The target was a SAM-dependent methyltransferase from Planctomycetia: MSRRSKKTSRENRTKESASATKLRIIGGSLGGRQIQYSGDQRTRPMKNRVREAMFNLVGPWVKNTYTIDLFAGTGAVGLESVSRGSIGATLIEKHFPTARIIQDNVRSLSLEDNVDVVSGDAFHWLDHRMVSEFQPPGGIPWSMFFCPPYDFYIERQQEMLRMINTMLGRSPQGSRVIIESDTRFSHDVLPEPELWDVREYAPAVLMVRRFET

The starting design was a minibinder of 65 residues: REELLKDYDEYEFINFLSIYFAENGYLDGGKPFLTVKELEKIFDEMTDEQLKYYLEKYEEYEAAQ

The site combined a target helix carrying F96, P97, A99, R100 and Q103, a strand from V117 to S119, and another helix carrying H124, W125, H128 and R129. In the starting design, the binder's second and third helices gathered around target F96. The loop between them lay against target H124, W125 and H128, while binder L34 and V36 formed backbone hydrogen bonds with the strand.

All structures were computed, and each verdict on binding came from a predicted score for the interface rather than a measurement. Each variant was made by editing the best binder so far, called the template, and was compared with it.

## Variant 1: K6Q

K6Q replaced a lysine in the binder's first helix that had no consistent contact with the target. The variant scored level with the template and was not kept. The glutamine grazed target K7, while binder Y11 gained contact with target P97 and binder A22 formed a backbone hydrogen bond to target H124. These additions brought no clear predicted benefit.

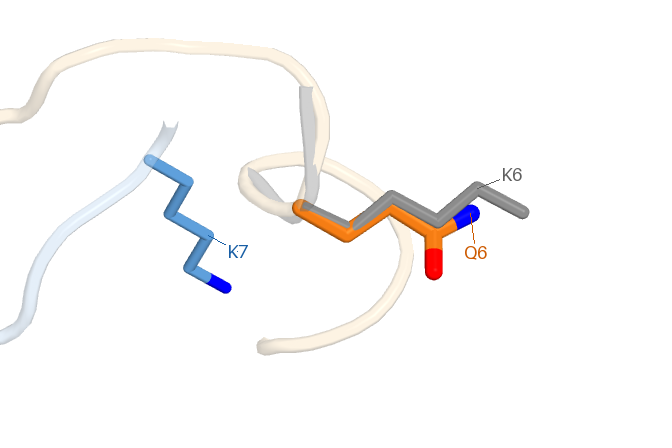
K6Q near target K7, with the old binder laid onto the new pose, the old side chain in gray, the new one in orange and the target residue in blue. The close-ups each come from a single predicted structure, whose polar contacts are dashed; the text goes by what most predictions agree on, which may be fewer bonds.

## Variant 2: I14Q

Binder I14, in the second helix, rested against target F96 before the edit I14Q. The modelled interface deteriorated sharply. The binder could no longer be placed reliably, probably because a polar amide was a poor substitute for a hydrocarbon next to an aromatic ring.

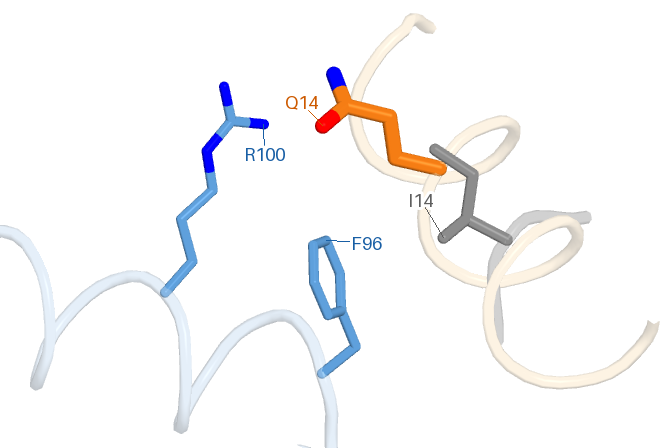
I14Q, shown with target F96 and R100.

## Variant 3: T35I

T35I changed a binder loop residue that only brushed target D116, V117 and V118. A large predicted loss followed, and no dependable pose emerged. Isoleucine keeps threonine's branching but is larger and lacks its hydroxyl. Either difference may have disturbed a position lying between the two binder residues that hydrogen-bonded to the target strand.

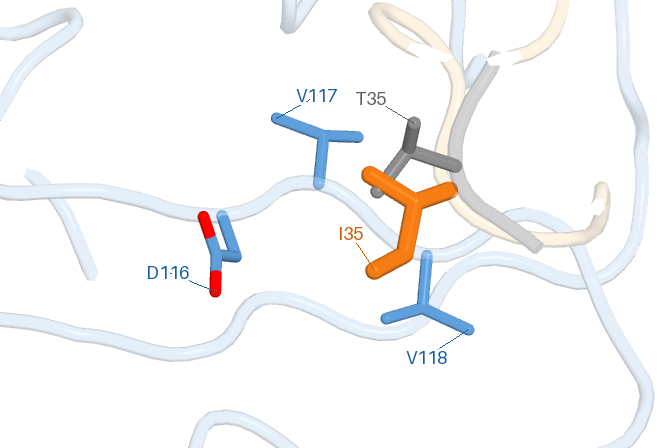
T35I beside target D116, V117 and V118.

## Variant 4: Y11L and E62L

Y11L replaced a second-helix tyrosine that lay against target R10 and R100, and E62L replaced a fourth-helix glutamate with no lasting target contact. Together they scored above the template, and both were carried forward.

Binder L11 met target R13, F96 and P97, L62 stayed off the interface, and binder F33 lost contact with target M130. A better match between leucine and the nonpolar target pair F96 and P97 is a plausible reason, although neither edit was tested alone.

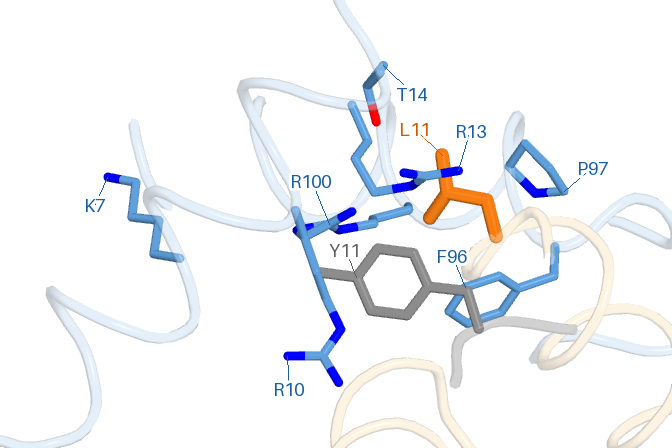
Y11L among target R10, R13, F96, P97 and R100.

## Variant 5: P32E and E40N

This variant combined P32E in the binder loop with E40N in the third helix. The proline had touched target H128 and M130, and the glutamate had lain against target F96 while forming a salt bridge with target R100. The modelled interface deteriorated, so neither edit was kept.

In a shifted pose, binder E32 still met target H128 and made a salt bridge with target R129, but binder N40 only skimmed target F96 and had no salt bridge. Binder F33 traded target H124 for V118. The new charge pair may have been outweighed by the losses at position 40, or by a loop loosened without its proline.

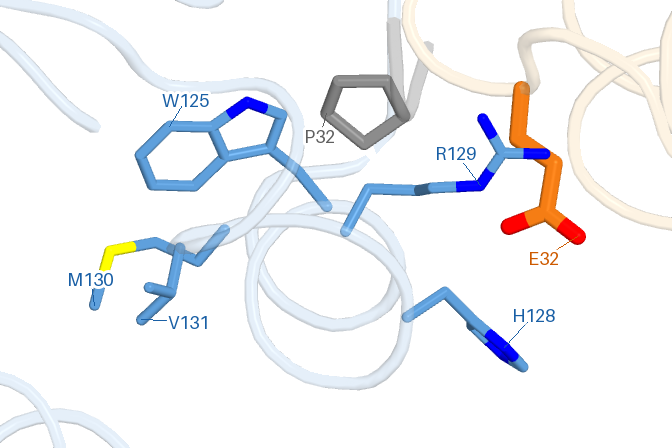
P32E with target H128, R129 and M130.

## Variant 6: V36W

V36W altered a third-helix valine that sat among target F96, A99, R100, Q103 and V117 and shared a backbone hydrogen bond with V117. The variant scored far below the template. It had no credible docked position, which suggests that this recess could not hold an indole ring.

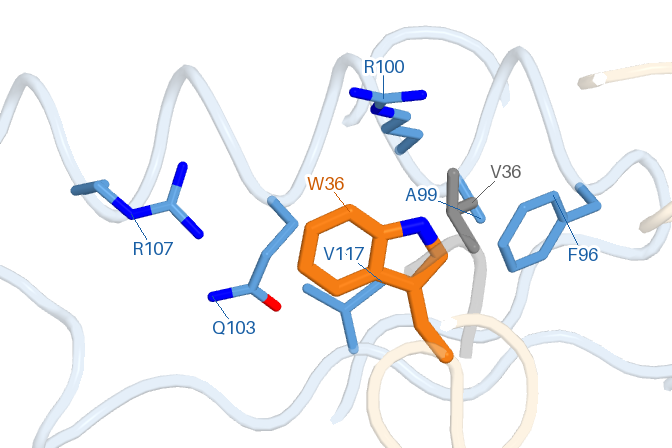
V36W amid target F96, A99, R100, Q103 and V117.

## Variant 7: D44Q

Binder D44, in the third helix, formed a salt bridge with target R10, and D44Q removed its charge. There was neither a predicted gain nor a loss, and the template stood. The pose moved and the glutamine found no regular partner, so the salt bridge appeared dispensable.

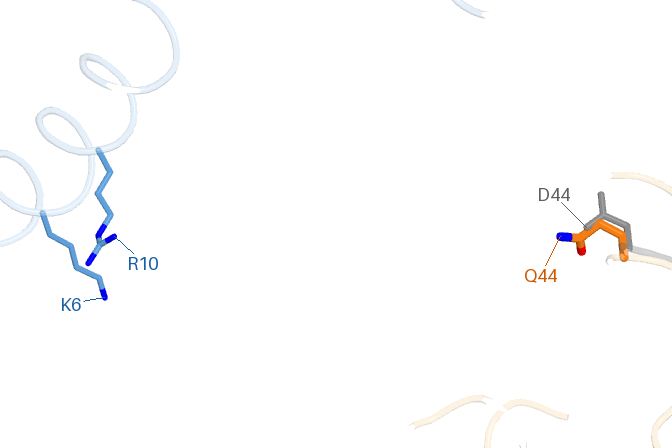
D44Q near target K6 and R10.

## Variant 8: I14M

I14M put methionine in place of the binder isoleucine that touched target F96. It scored about the same as the template and was not adopted. Methionine preserved the contact, while binder E40 left target F96 and gained a salt bridge with target R107. Set beside I14Q, this suggested that nonpolar character mattered more here than exact shape.

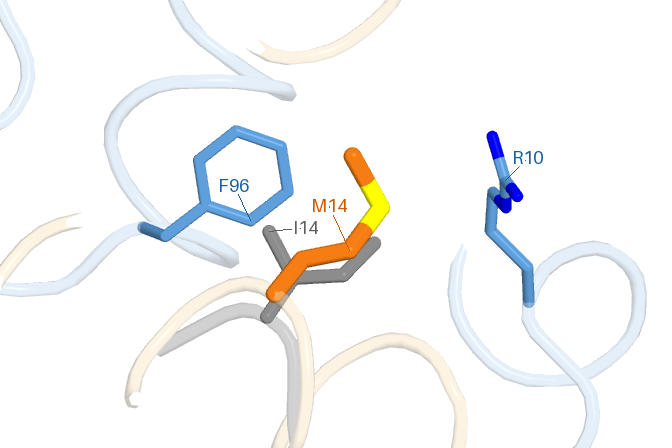
I14M with target R10 and F96.

## Variant 9: E12G

E12G removed a second-helix side chain that made only glancing contact with target H95 and P97. The result was a predicted loss. Glycine kept no consistent target contact, but so little was there before that the cause may instead have been its tendency to destabilize helices.

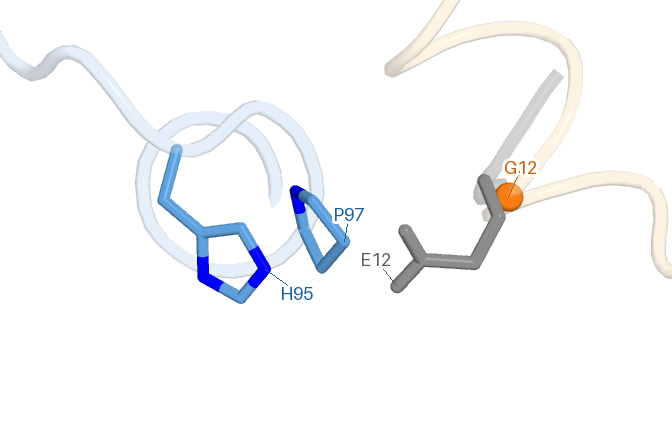
E12G beside target H95 and P97.

## Variant 10: F33V

In the binder loop, F33 leaned on target H124 and W125, and F33V made it smaller. The modelled interface improved, and this variant became the template.

Valine retained both contacts and, as the pose shifted, its backbone formed a hydrogen bond to target R129. Binder E38 also gained a salt bridge with that arginine. Removing the ring may have let the loop settle where these polar interactions were within reach.

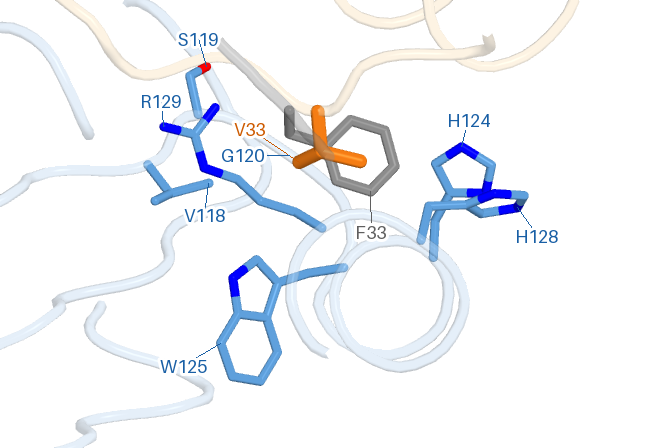
F33V with target H124, W125, H128 and R129.

## Variant 11: K37R

K37R conserved the positive charge of a third-helix residue that lay against target Q103. The score was essentially unchanged, and lysine stayed. Arginine made only light contact with target Q103 and E112, apparently finding no strong partner for its larger charged group.

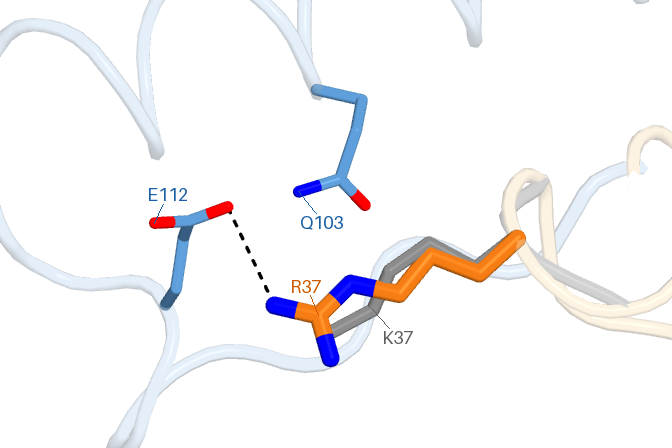
K37R near target Q103 and E112.

## Variant 12: N15L and L62V

N15L replaced a second-helix asparagine that touched target F96 and P97 and hydrogen-bonded to the F96 backbone. It came with L62V, at a binder position off the interface. The predicted loss was large, and the model gave no trustworthy pose. Leucine's side chain cannot make that hydrogen bond, so N15L is the likelier cause, though the pairing left this unproven.

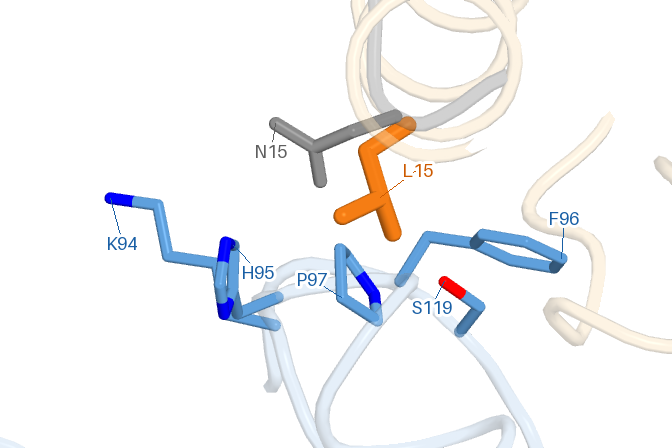
N15L near target H95, F96 and P97, with the variant laid onto the earlier design's pose.

## Variant 13: D7S

D7S changed a residue in the binder's first loop that just reached target R3. The modelled interface neither improved nor deteriorated, and the edit was dropped. Serine made no persistent contact, implying that the aspartate's brush with the arginine had contributed little.

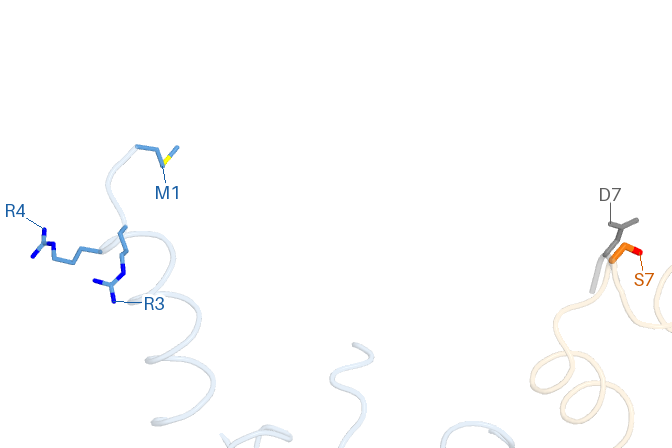
D7S with target M1, R3 and R4.

## Variant 14: Y8Q

The neighboring binder residue, Y8, also grazed target R3 before the edit Y8Q. This variant scored on a par with the template, which was retained. The pose shifted and glutamine had no stable partner, again suggesting that the target's N-terminus offered little support.

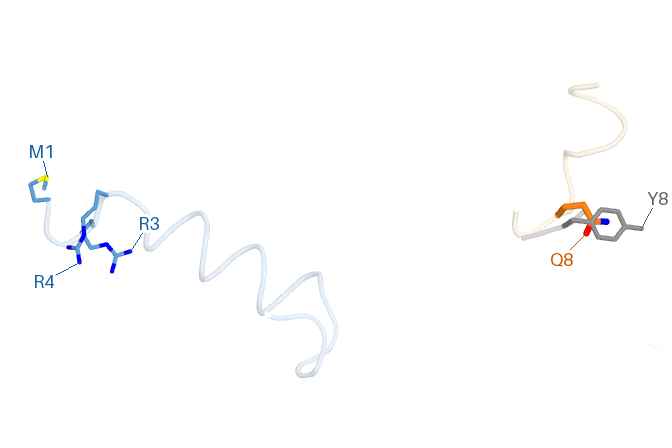
Y8Q alongside target M1, R3 and R4.

## Variant 15: V36A

V36A trimmed the binder valine enclosed by target F96, A99, R100, Q103 and V117. The modelled interface deteriorated severely, leaving no reliable placement. Alanine probably left the recess underfilled. With the tryptophan result, this pointed to a narrow size preference at position 36.

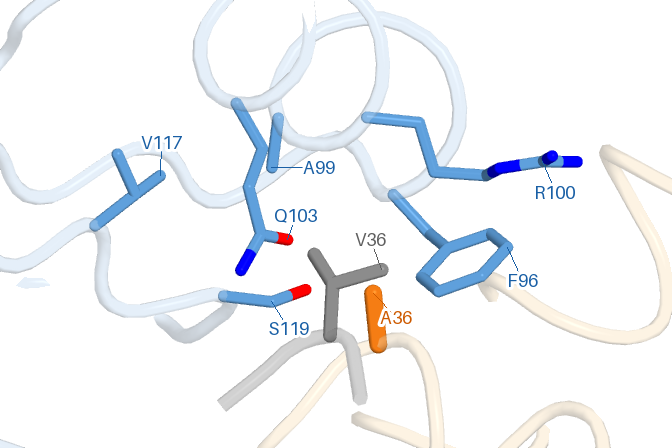
V36A among target F96, A99, R100, Q103 and V117.

## Variant 16: T35W and F43Q

T35W enlarged the loop threonine, then in light contact with target V117, V118, S119 and R129. F43Q replaced a third-helix phenylalanine with no sustained target contact. The pair scored far below the template and yielded no convincing complex.

Tryptophan, like isoleucine before it, added bulk and removed the hydroxyl beside the target strand. Losing F43 could also have weakened the binder's own fold, and the two effects could not be separated.

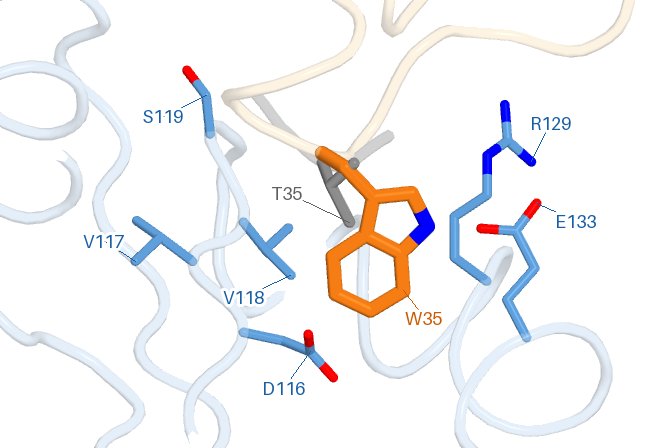
T35W with target V117, V118, S119 and R129.

## Variant 17: L11F and D44Q

L11F put a ring in place of the binder leucine touching target F96 and P97, while D44Q changed a residue that by now had no regular target partner. The outcome was a large predicted loss.

Phenylalanine kept leucine's contacts and added target R100, but the pose shifted. Binder N15 lost its hydrogen bond to the target F96 backbone, and binder E40 lost contact with the same residue. D44Q alone had been neutral on an earlier template, so suspicion falls mainly on the ring, which may have pushed the binder out of alignment.

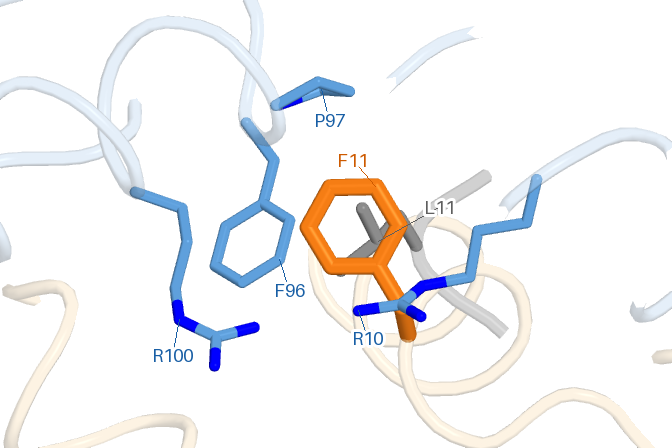
L11F beside target R10, F96, P97 and R100.

## Variant 18: L34F

L34F changed the binder loop residue whose backbone hydrogen-bonded to that of target S119. It produced a predicted gain and was kept. The hydrogen bond remained, and binder V33 now also rested against target R129. The ring had no new target contact to explain the gain, though it may have helped to position the loop.

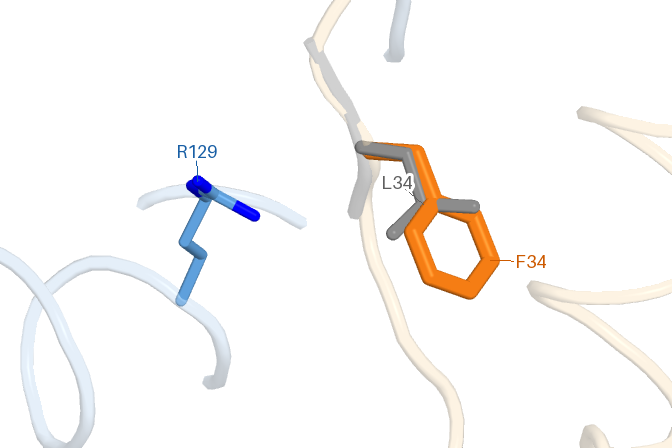
L34F with target R129.

## The resulting design

The best design overall was variant 18, which carried Y11L, F33V, L34F and E62L. It scored far above the start, and its interface was predicted with confidence.

Its sequence was: REELLKDYDELEFINFLSIYFAENGYLDGGKPVFTVKELEKIFDEMTDEQLKYYLEKYEEYLAAQ

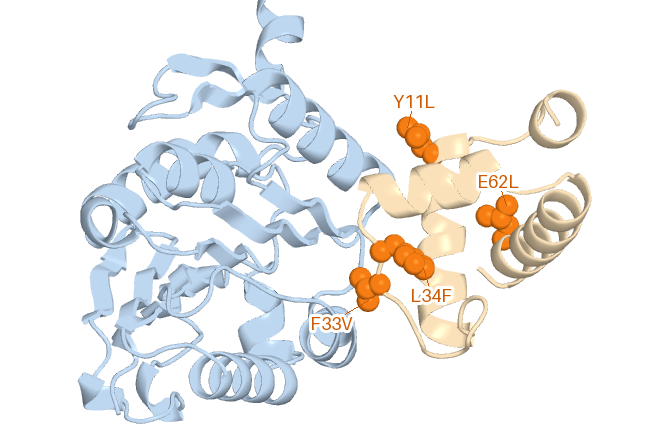
The whole final complex, with the target in pale blue, the binder in pale orange and the side chains that differ from the start as orange spheres.

## What the predictions favored

The predictions favored a close, largely nonpolar fit around target F96, supplied by binder L11, I14, N15, V36, L39 and E40. Valine suited position 36, where both a smaller and a much larger side chain brought heavy predicted losses. Position 14 accepted isoleucine or methionine but not glutamine. Evidence from paired edits favored leucine over an aromatic ring at 11, an asparagine able to bond to the target backbone at 15, and retention of proline at 32 together with glutamate at 40, the partner of target R100.

Along the target strand, the preferred design kept backbone hydrogen bonds from binder positions 34 and 36 to target S119 and V117. Phenylalanine scored above leucine at 34, and threonine was favored over larger hydrophobic residues at 35. At 33, compact valine was preferred to phenylalanine, with its backbone and binder E38 both engaging target R129.

Single edits at binder positions 6, 7, 8, 37 and 44 made little predicted difference. Light contact did not always mean that a position was free to change, however: the predictions argued against both glycine at helical position 12 and isoleucine at 35.